# Designing a minibinder for a DUF4138 protein

The target is a DUF4138 domain-containing protein from unclassified Daejeonella.

Target sequence: MKTYHLIMLLALLSAGSAVAQESRYTSAFNSSNKQSLINSKDLAKTIAGFKFSRLVKDKEGNISADLNKVLIHQGSFYFKFRLSNRSPIPYDIDFIRFYIRDLKAAKRTVTQEQEVYPEPVFGKELVAVAPMDRKIKVFRLTKFTVPDDKALFIEVYEKNGARHVYLKVSRSDIENARTVK

Starting binder sequence: LKAKAEAEIDGKLYKFTVNVDSDDDDPIVKPTFDPDTNTVTVKVIVDDDNGIRKVYKTFPLTDDPEYTADD

Predicted structure:
Amino acid sequence: MKTYHLIMLLALLSAGSAVAQESRYTSAFNSSNKQSLINSKDLAKTIAGFKFSRLVKDKEGNISADLNKVLIHQGSFYFKFRLSNRSPIPYDIDFIRFYIRDLKAAKRTVTQEQEVYPEPVFGKELVAVAPMDRKIKVFRLTKFTVPDDKALFIEVYEKNGARHVYLKVSRSDIENARTVK
Amino acid sequence: LKAKAEAEIDGKLYKFTVNVDSDDDDPIVKPTFDPDTNTVTVKVIVDDDNGIRKVYKTFPLTDDPEYTADD
């Protein structure tokens, strides 16, 4: 009987990819006067192809969630979200929630939350992420602002499991969103 | 991208490098040993300007502890 152990290493990358993504993105949208209206799903498909310029990340064991730099276009925010499973166990998704929460709620007996409901505009419905795999989705929210004492949170819960991840998107992350024309 | 993986099989350590034309800085890399064929397949998952792509390279094992392939 053979005994074996599998060891994985991360790849090494150069820093130049972010500039290439911005050039491609700008080129895609500069033709608005002659090219007809770019709708939310066409923009989301373009955003889904952008190199990941990670804004926030959370990890629970071998499950990680990544959010790219927030983009704004015609009064809407776009969020490229990626969920990676580096475990041998399938990650079945119970739900993904977006909510605005008080930053100092840890000192209260009751947490004040307001759920928000983004429109999924790219990617198949996220029901599971297979072992050693990843999935992306692009979400759209109508433009909003975040008060100083709150942040936007993205929460992913595992169905029949306990591997939950939480992303925090601060007021400054929202206000520094990159404009697409 | 140099996607690197290692496998220890019967006490011997093997190292694999798969060169992928991608600028992803956080790929998924998984080696899988097939004892029936005595091969290791390295799966590389990247997320770049072509979207999520999966690259597979299979290495028949020999006495050499190190292997490299281009996609």

All structures and binding outcomes described here are computed predictions, not measurements.

## The binder's acidic loop and nearby strands

The first variant changes binder Ala7 to Ser, Asp25 to Pro and Pro31 to Gln. Predicted binding is about the same, so the starting design remains the current lead. The binder shifts, giving up Asp25's salt bridge to target Arg54 and Pro31's contact with target Leu6. Neither seems essential.

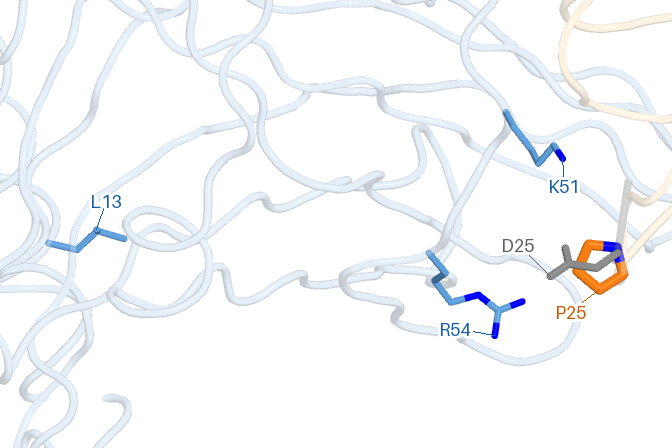
Binder Asp25 to Pro, with the old side chain gray, the new one orange, and target Leu13, Lys51 and Arg54 blue. The close-ups each come from a single predicted structure, whose polar contacts are dashed; the text goes by what most predictions agree on, which may be fewer bonds.

Changing Asp23 to Arg and Pro27 to Glu leaves predicted affinity level. Position 23 loses its backbone hydrogen bond to target Lys51. As the binder moves, its Asp26 gains salt bridges to target Arg82 and Arg134, perhaps offsetting the one Asp25 loses.

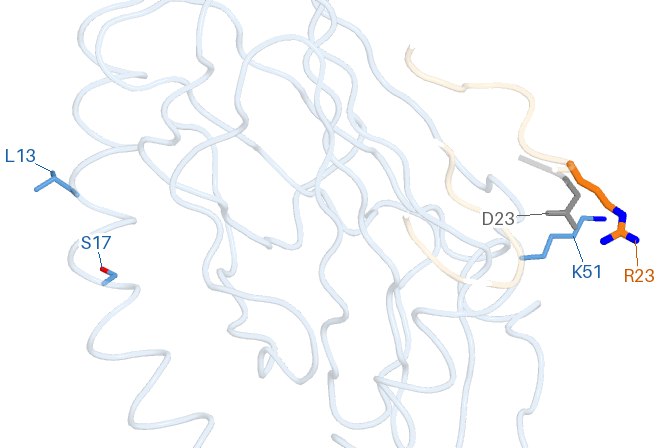
Binder Asp23 to Arg, near target Leu13, Ser17 and Lys51.

With Asp23 to Glu, Pro27 to Met and Ile52 to Gln, the modelled interaction holds steady. Glu23 pairs with target Lys51, Met27 makes a backbone hydrogen bond to target Arg86, and Gln52 bonds to the backbone of target Arg134. New polar contacts need not bring a net gain, possibly because they replace bonds to water.

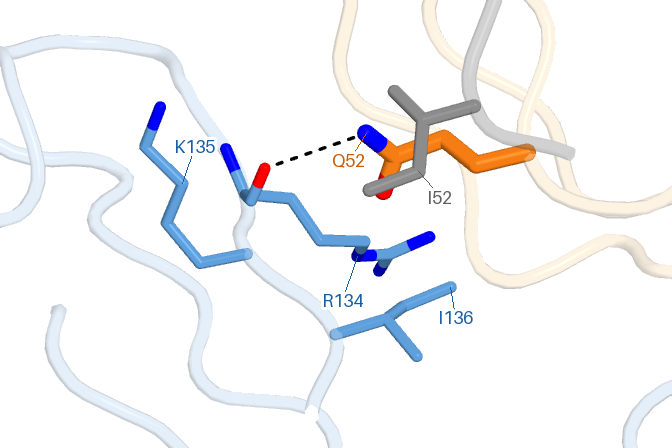
Binder Ile52 to Gln, beside target Arg134, Lys135 and Ile136.

The combination of Ile28 to Ser, Asp48 to Glu and Asp49 to Lys is disfavored by the calculation. The variant cannot be placed reliably. In the current lead, Ile28 nestles against target Arg86, Met132, Asp133 and Arg134, a surface that small, polar serine would probably cover poorly. Reversing the charge at binder position 49 could also contribute.

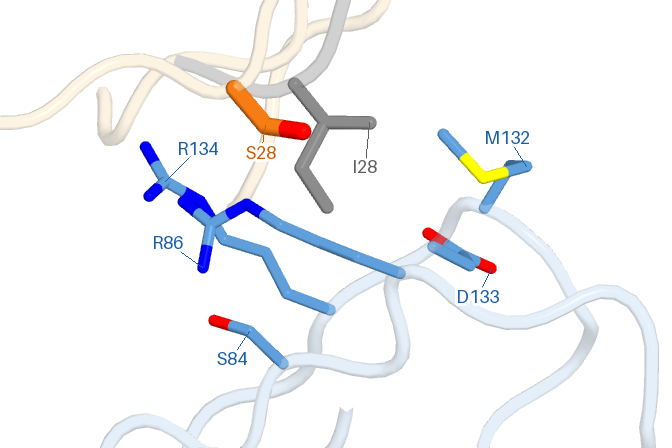
Binder Ile28 to Ser, among target Arg86, Met132, Asp133 and Arg134.

Changing Lys2 to Met, Asp23 to Ala and Asp25 to Phe weakens predicted binding. No dependable arrangement emerges. Positions 23 and 25 each tolerated losing their charge earlier, so removing both charges near a basic surface, or adding phenylalanine's bulk, may be the difficulty.

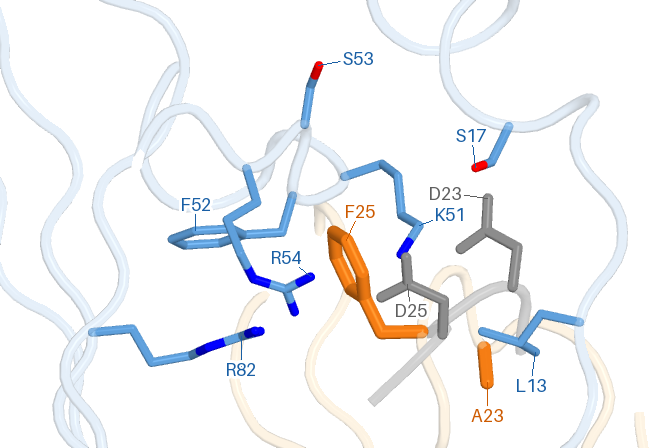
Binder Asp25 to Phe and Asp23 to Ala, overlaid on the earlier pose near target Lys51, Arg54 and Arg82.

When Glu6 to Tyr accompanies Ile28 to Phe, the modelled interface deteriorates. The new contacts are uncertain. Phenylalanine keeps position 28 hydrophobic, but its flat ring may not fit where branched isoleucine does. An effect of Tyr6 cannot be excluded.

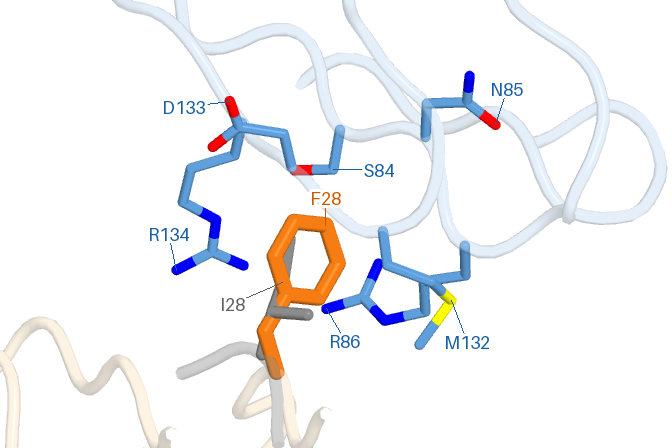
Binder Ile28 to Phe, near target Arg86, Met132 and Arg134.

For Glu6 to Gln with Pro27 to Phe, predicted affinity is lower. Pro27 only grazes the target, and the variant's placement is unresolved, so contacts offer no explanation. Since glutamate and methionine were tolerated at position 27, losing proline is unlikely to be the whole cause.

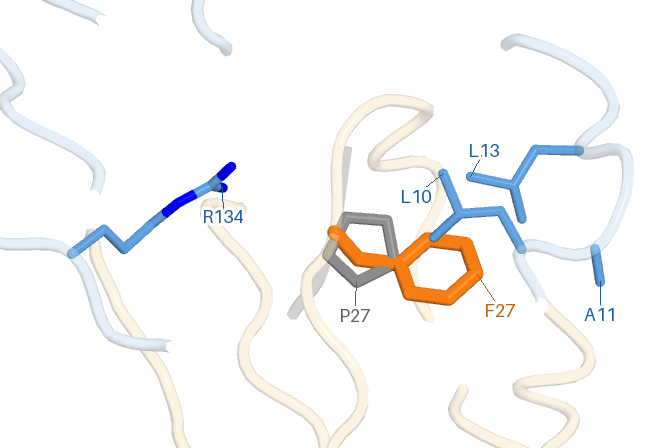
Binder Pro27 to Phe, with target Leu10, Ala11, Leu13 and Arg134.

A variant combines Lys4 to Ile, Ile28 to Phe and Ile45 to Asp, and the modelled interaction gets weaker. Its binding geometry is uncertain, but Asp45 would put a negative charge where isoleucine rested against target Asp133 and Arg134. Every variant altering Ile28 has now lost ground, although none changes it alone.

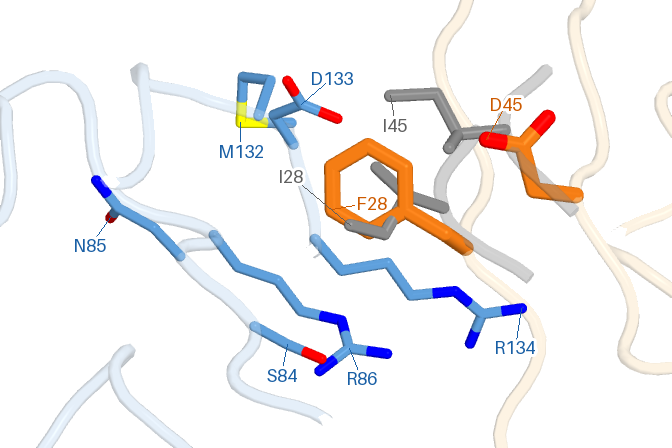
Binder Ile28 to Phe and Ile45 to Asp, near target Arg86, Met132, Asp133 and Arg134.

Changing Glu6 to Pro and Asp25 to Glu makes little difference to predicted binding. The binder shifts, and these positions let go of target Ile7, Leu13 and Arg54. Tolerance of proline at position 6 suggests that the earlier losses involving Glu6 owed more to Phe28 and Phe27.

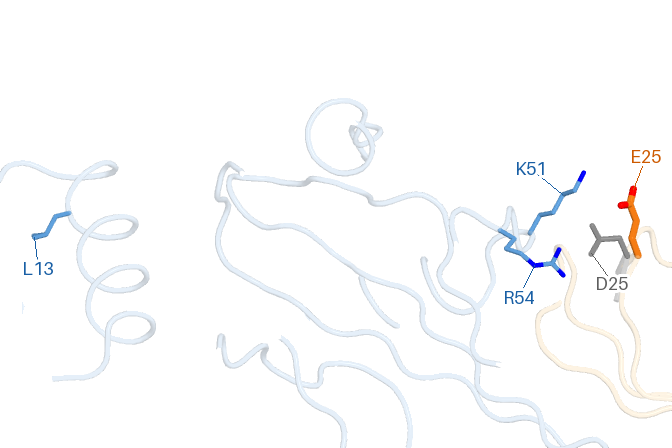
Binder Asp25 to Glu, with target Leu13, Lys51 and Arg54.

## The binder's sheet against target Met132 to Ile136

With Ile45 to Val and Ile52 to Phe, predicted affinity is essentially unchanged, and the starting design is still the current lead. Both new side chains lie against target Arg134. Binder Lys43 gains a hydrogen bond to the backbone of target Met132, while binder Asp47 trades a salt bridge with target Lys80 for one with Arg134.

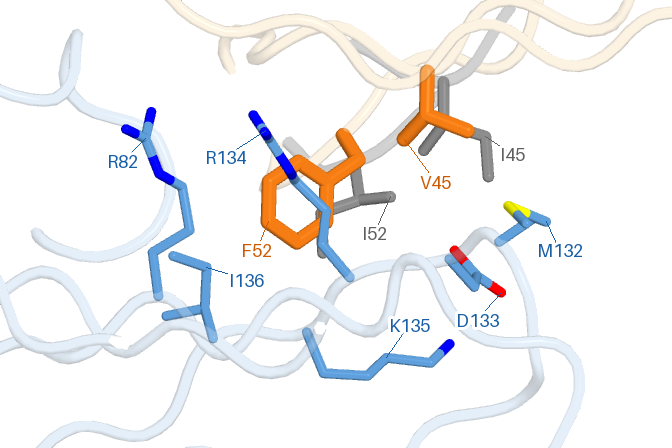
Binder Ile52 to Phe and Ile45 to Val, along target Met132 through Ile136.

Pairing Lys30 to Tyr with Ile45 to Val makes predicted binding far stronger, and this variant becomes the current lead. Tyr30 touches target Met132 as lysine did, but an aromatic ring plausibly suits methionine's sulfur-containing side chain better. The new Lys43 and Asp47 contacts recur from the previous variant, where there was no net benefit. That points toward Tyr30, though it may need Val45, or Phe52 may have masked a gain from valine.

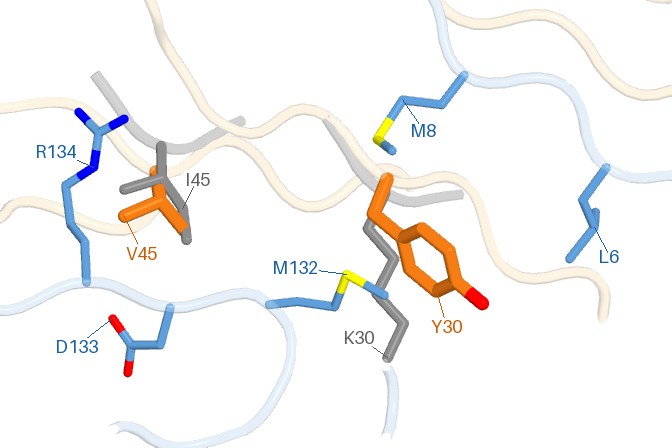
Binder Ile45 to Val and Lys30 to Tyr, near target Met132, Asp133 and Arg134.

## The binder's loops and the adjoining sheet

On this background, Asp24 to Tyr and Ile52 to Val improve the modelled interface, and both are kept. Position 24 gives up its salt bridge to target Arg134, and the tyrosine instead leans on target Lys51 and hydrogen-bonds to the backbone of target Gly49. In the shifted complex, binder Asp25 and Asp26 gain bridges to target Arg82 and Arg134, respectively. Val52 maintains contact with target Arg134 and Ile136. Either replacement may enable this rearrangement.

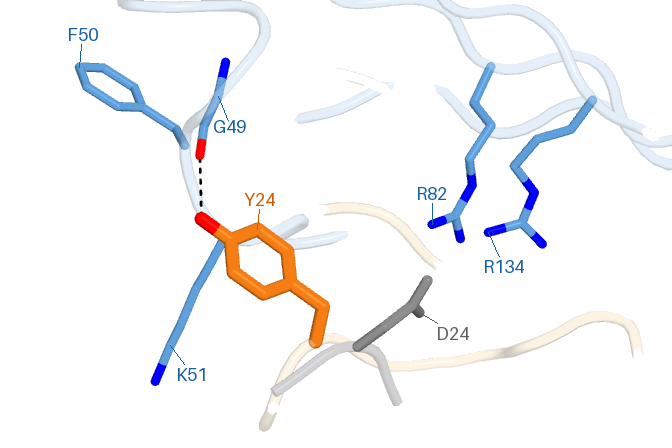
Binder Asp24 to Tyr, with target Gly49, Lys51, Arg82 and Arg134.

Changing Asp26 to Tyr, Pro27 to Glu and Asn50 to Gln lowers predicted affinity sharply. No trustworthy complex results. In the current lead, Asp26 lies near the like-charged target Asp66 but forms salt bridges with target Arg82, Arg86 and Arg134. Neutral, bulky tyrosine cannot reproduce these, making it the likeliest cause.

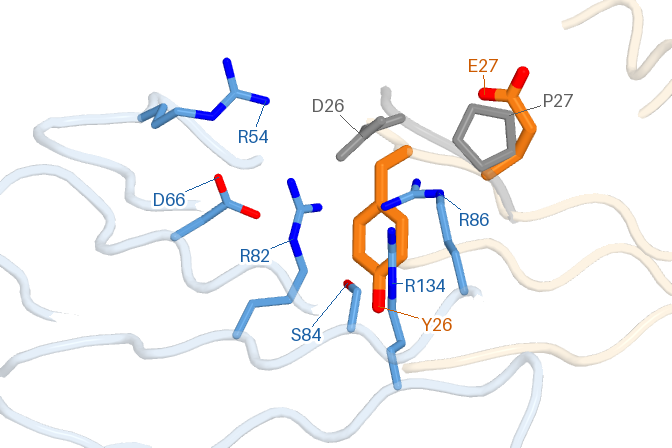
Binder Asp26 to Tyr and Pro27 to Glu, overlaid on the earlier pose near target Asp66, Arg82, Arg86 and Arg134.

The set Asp49 to Glu, Asn50 to Gln and Pro65 to Lys is favored by the calculation and becomes the current lead. The longer Glu49 and Gln50 now brush target Lys45, in a helix, while Lys65 makes no lasting contact. Such faint changes do not clearly explain the gain.

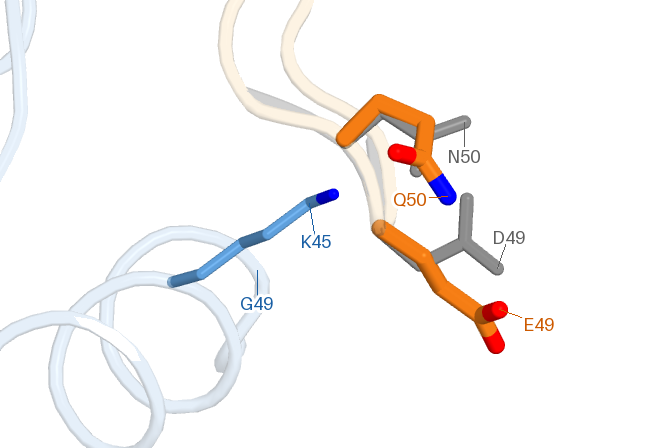
Binder Asn50 to Gln and Asp49 to Glu, near target Lys45 and Gly49.

With Val45 to Ser, Asp48 to Glu and Glu49 to Ser, the modelled interaction gets much weaker. The binder's position becomes uncertain. Serine may lose the nonpolar contact that Val45 makes with target Arg134, although Glu48 also appeared in an earlier disfavored variant.

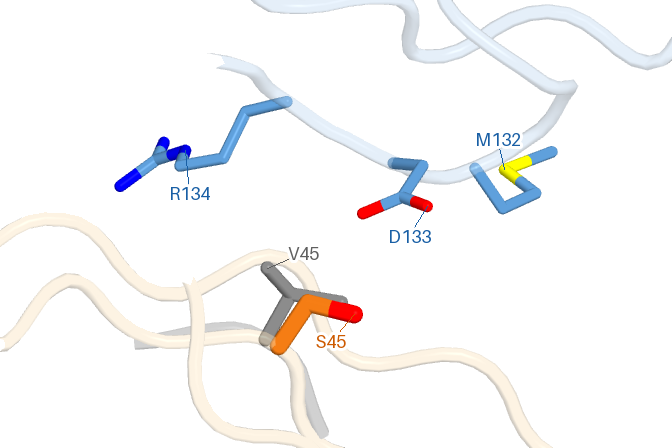
Binder Val45 to Ser, beside target Met132, Asp133 and Arg134.

Changing Glu49 to Thr and Val52 to Leu makes predicted binding far weaker. Thr49 still skims target Lys45 and Gly49, but without a negative charge. Leu52 adds contact with target Lys135, while binder Asp23 loses a salt bridge to target Lys51. Lost charge attraction may matter. Size at position 52 is a doubtful explanation by itself, since glutamine and phenylalanine were tolerated on the starting background.

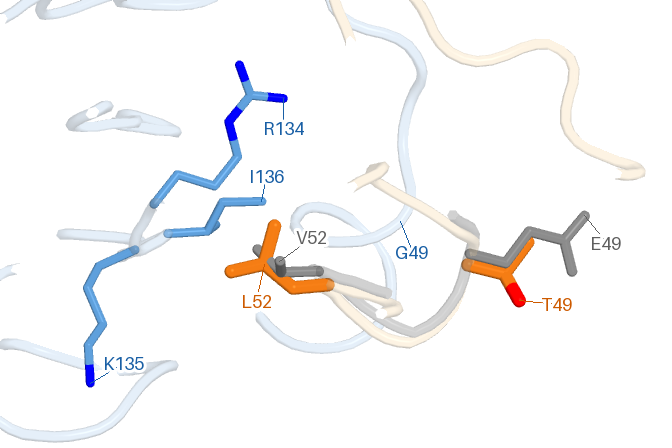
Binder Val52 to Leu and Glu49 to Thr, with target Gly49, Arg134, Lys135 and Ile136.

## What this surface wants from a binder

The best design carries Asp24 to Tyr, Lys30 to Tyr, Ile45 to Val, Asp49 to Glu, Asn50 to Gln, Ile52 to Val and Pro65 to Lys. Its predicted binding is far stronger than the starting design's, and its interface is modelled with confidence.

Best binder sequence: LKAKAEAEIDGKLYKFTVNVDSDYDDPIVYPTFDPDTNTVTVKVVVDDEQGVRKVYKTFPLTDDKEYTADD

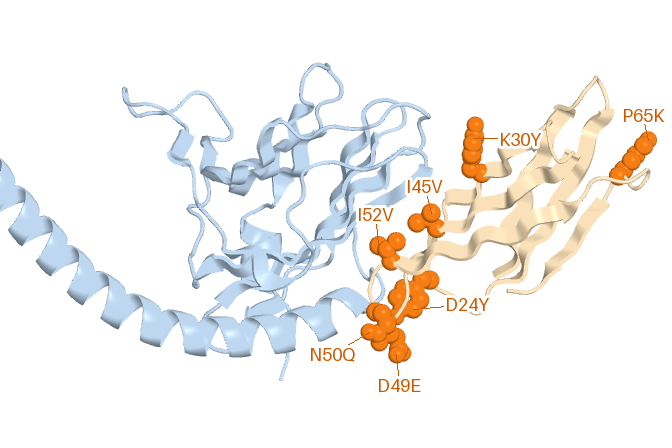
The whole final complex, with the target pale blue, the binder pale orange and side chains that differ from the start as orange spheres.

The predictions favor acidic side chains facing target Arg82, Arg86 and Arg134, with binder Asp26 at the center and Asp25 and Asp47 in support. Nearby, binder Asp23 pairs with target Lys51, and binder Lys43 and Lys54 pair with target Asp133.

They also favor branched hydrophobic residues at binder positions 28, 45 and 52, around target Arg134, whose long side chain offers nonpolar surface as well as charge. Aromatic residues flank this patch, with binder Tyr30 on target Met132 and binder Tyr24 by target Gly49 and Lys51.

The calculations disfavor variants that remove the charge of binder Asp26, exchange Ile28 for serine or phenylalanine, make position 45 polar, or combine Thr49 with Leu52. Because every variant carries several replacements, these preferences for individual positions remain inferences.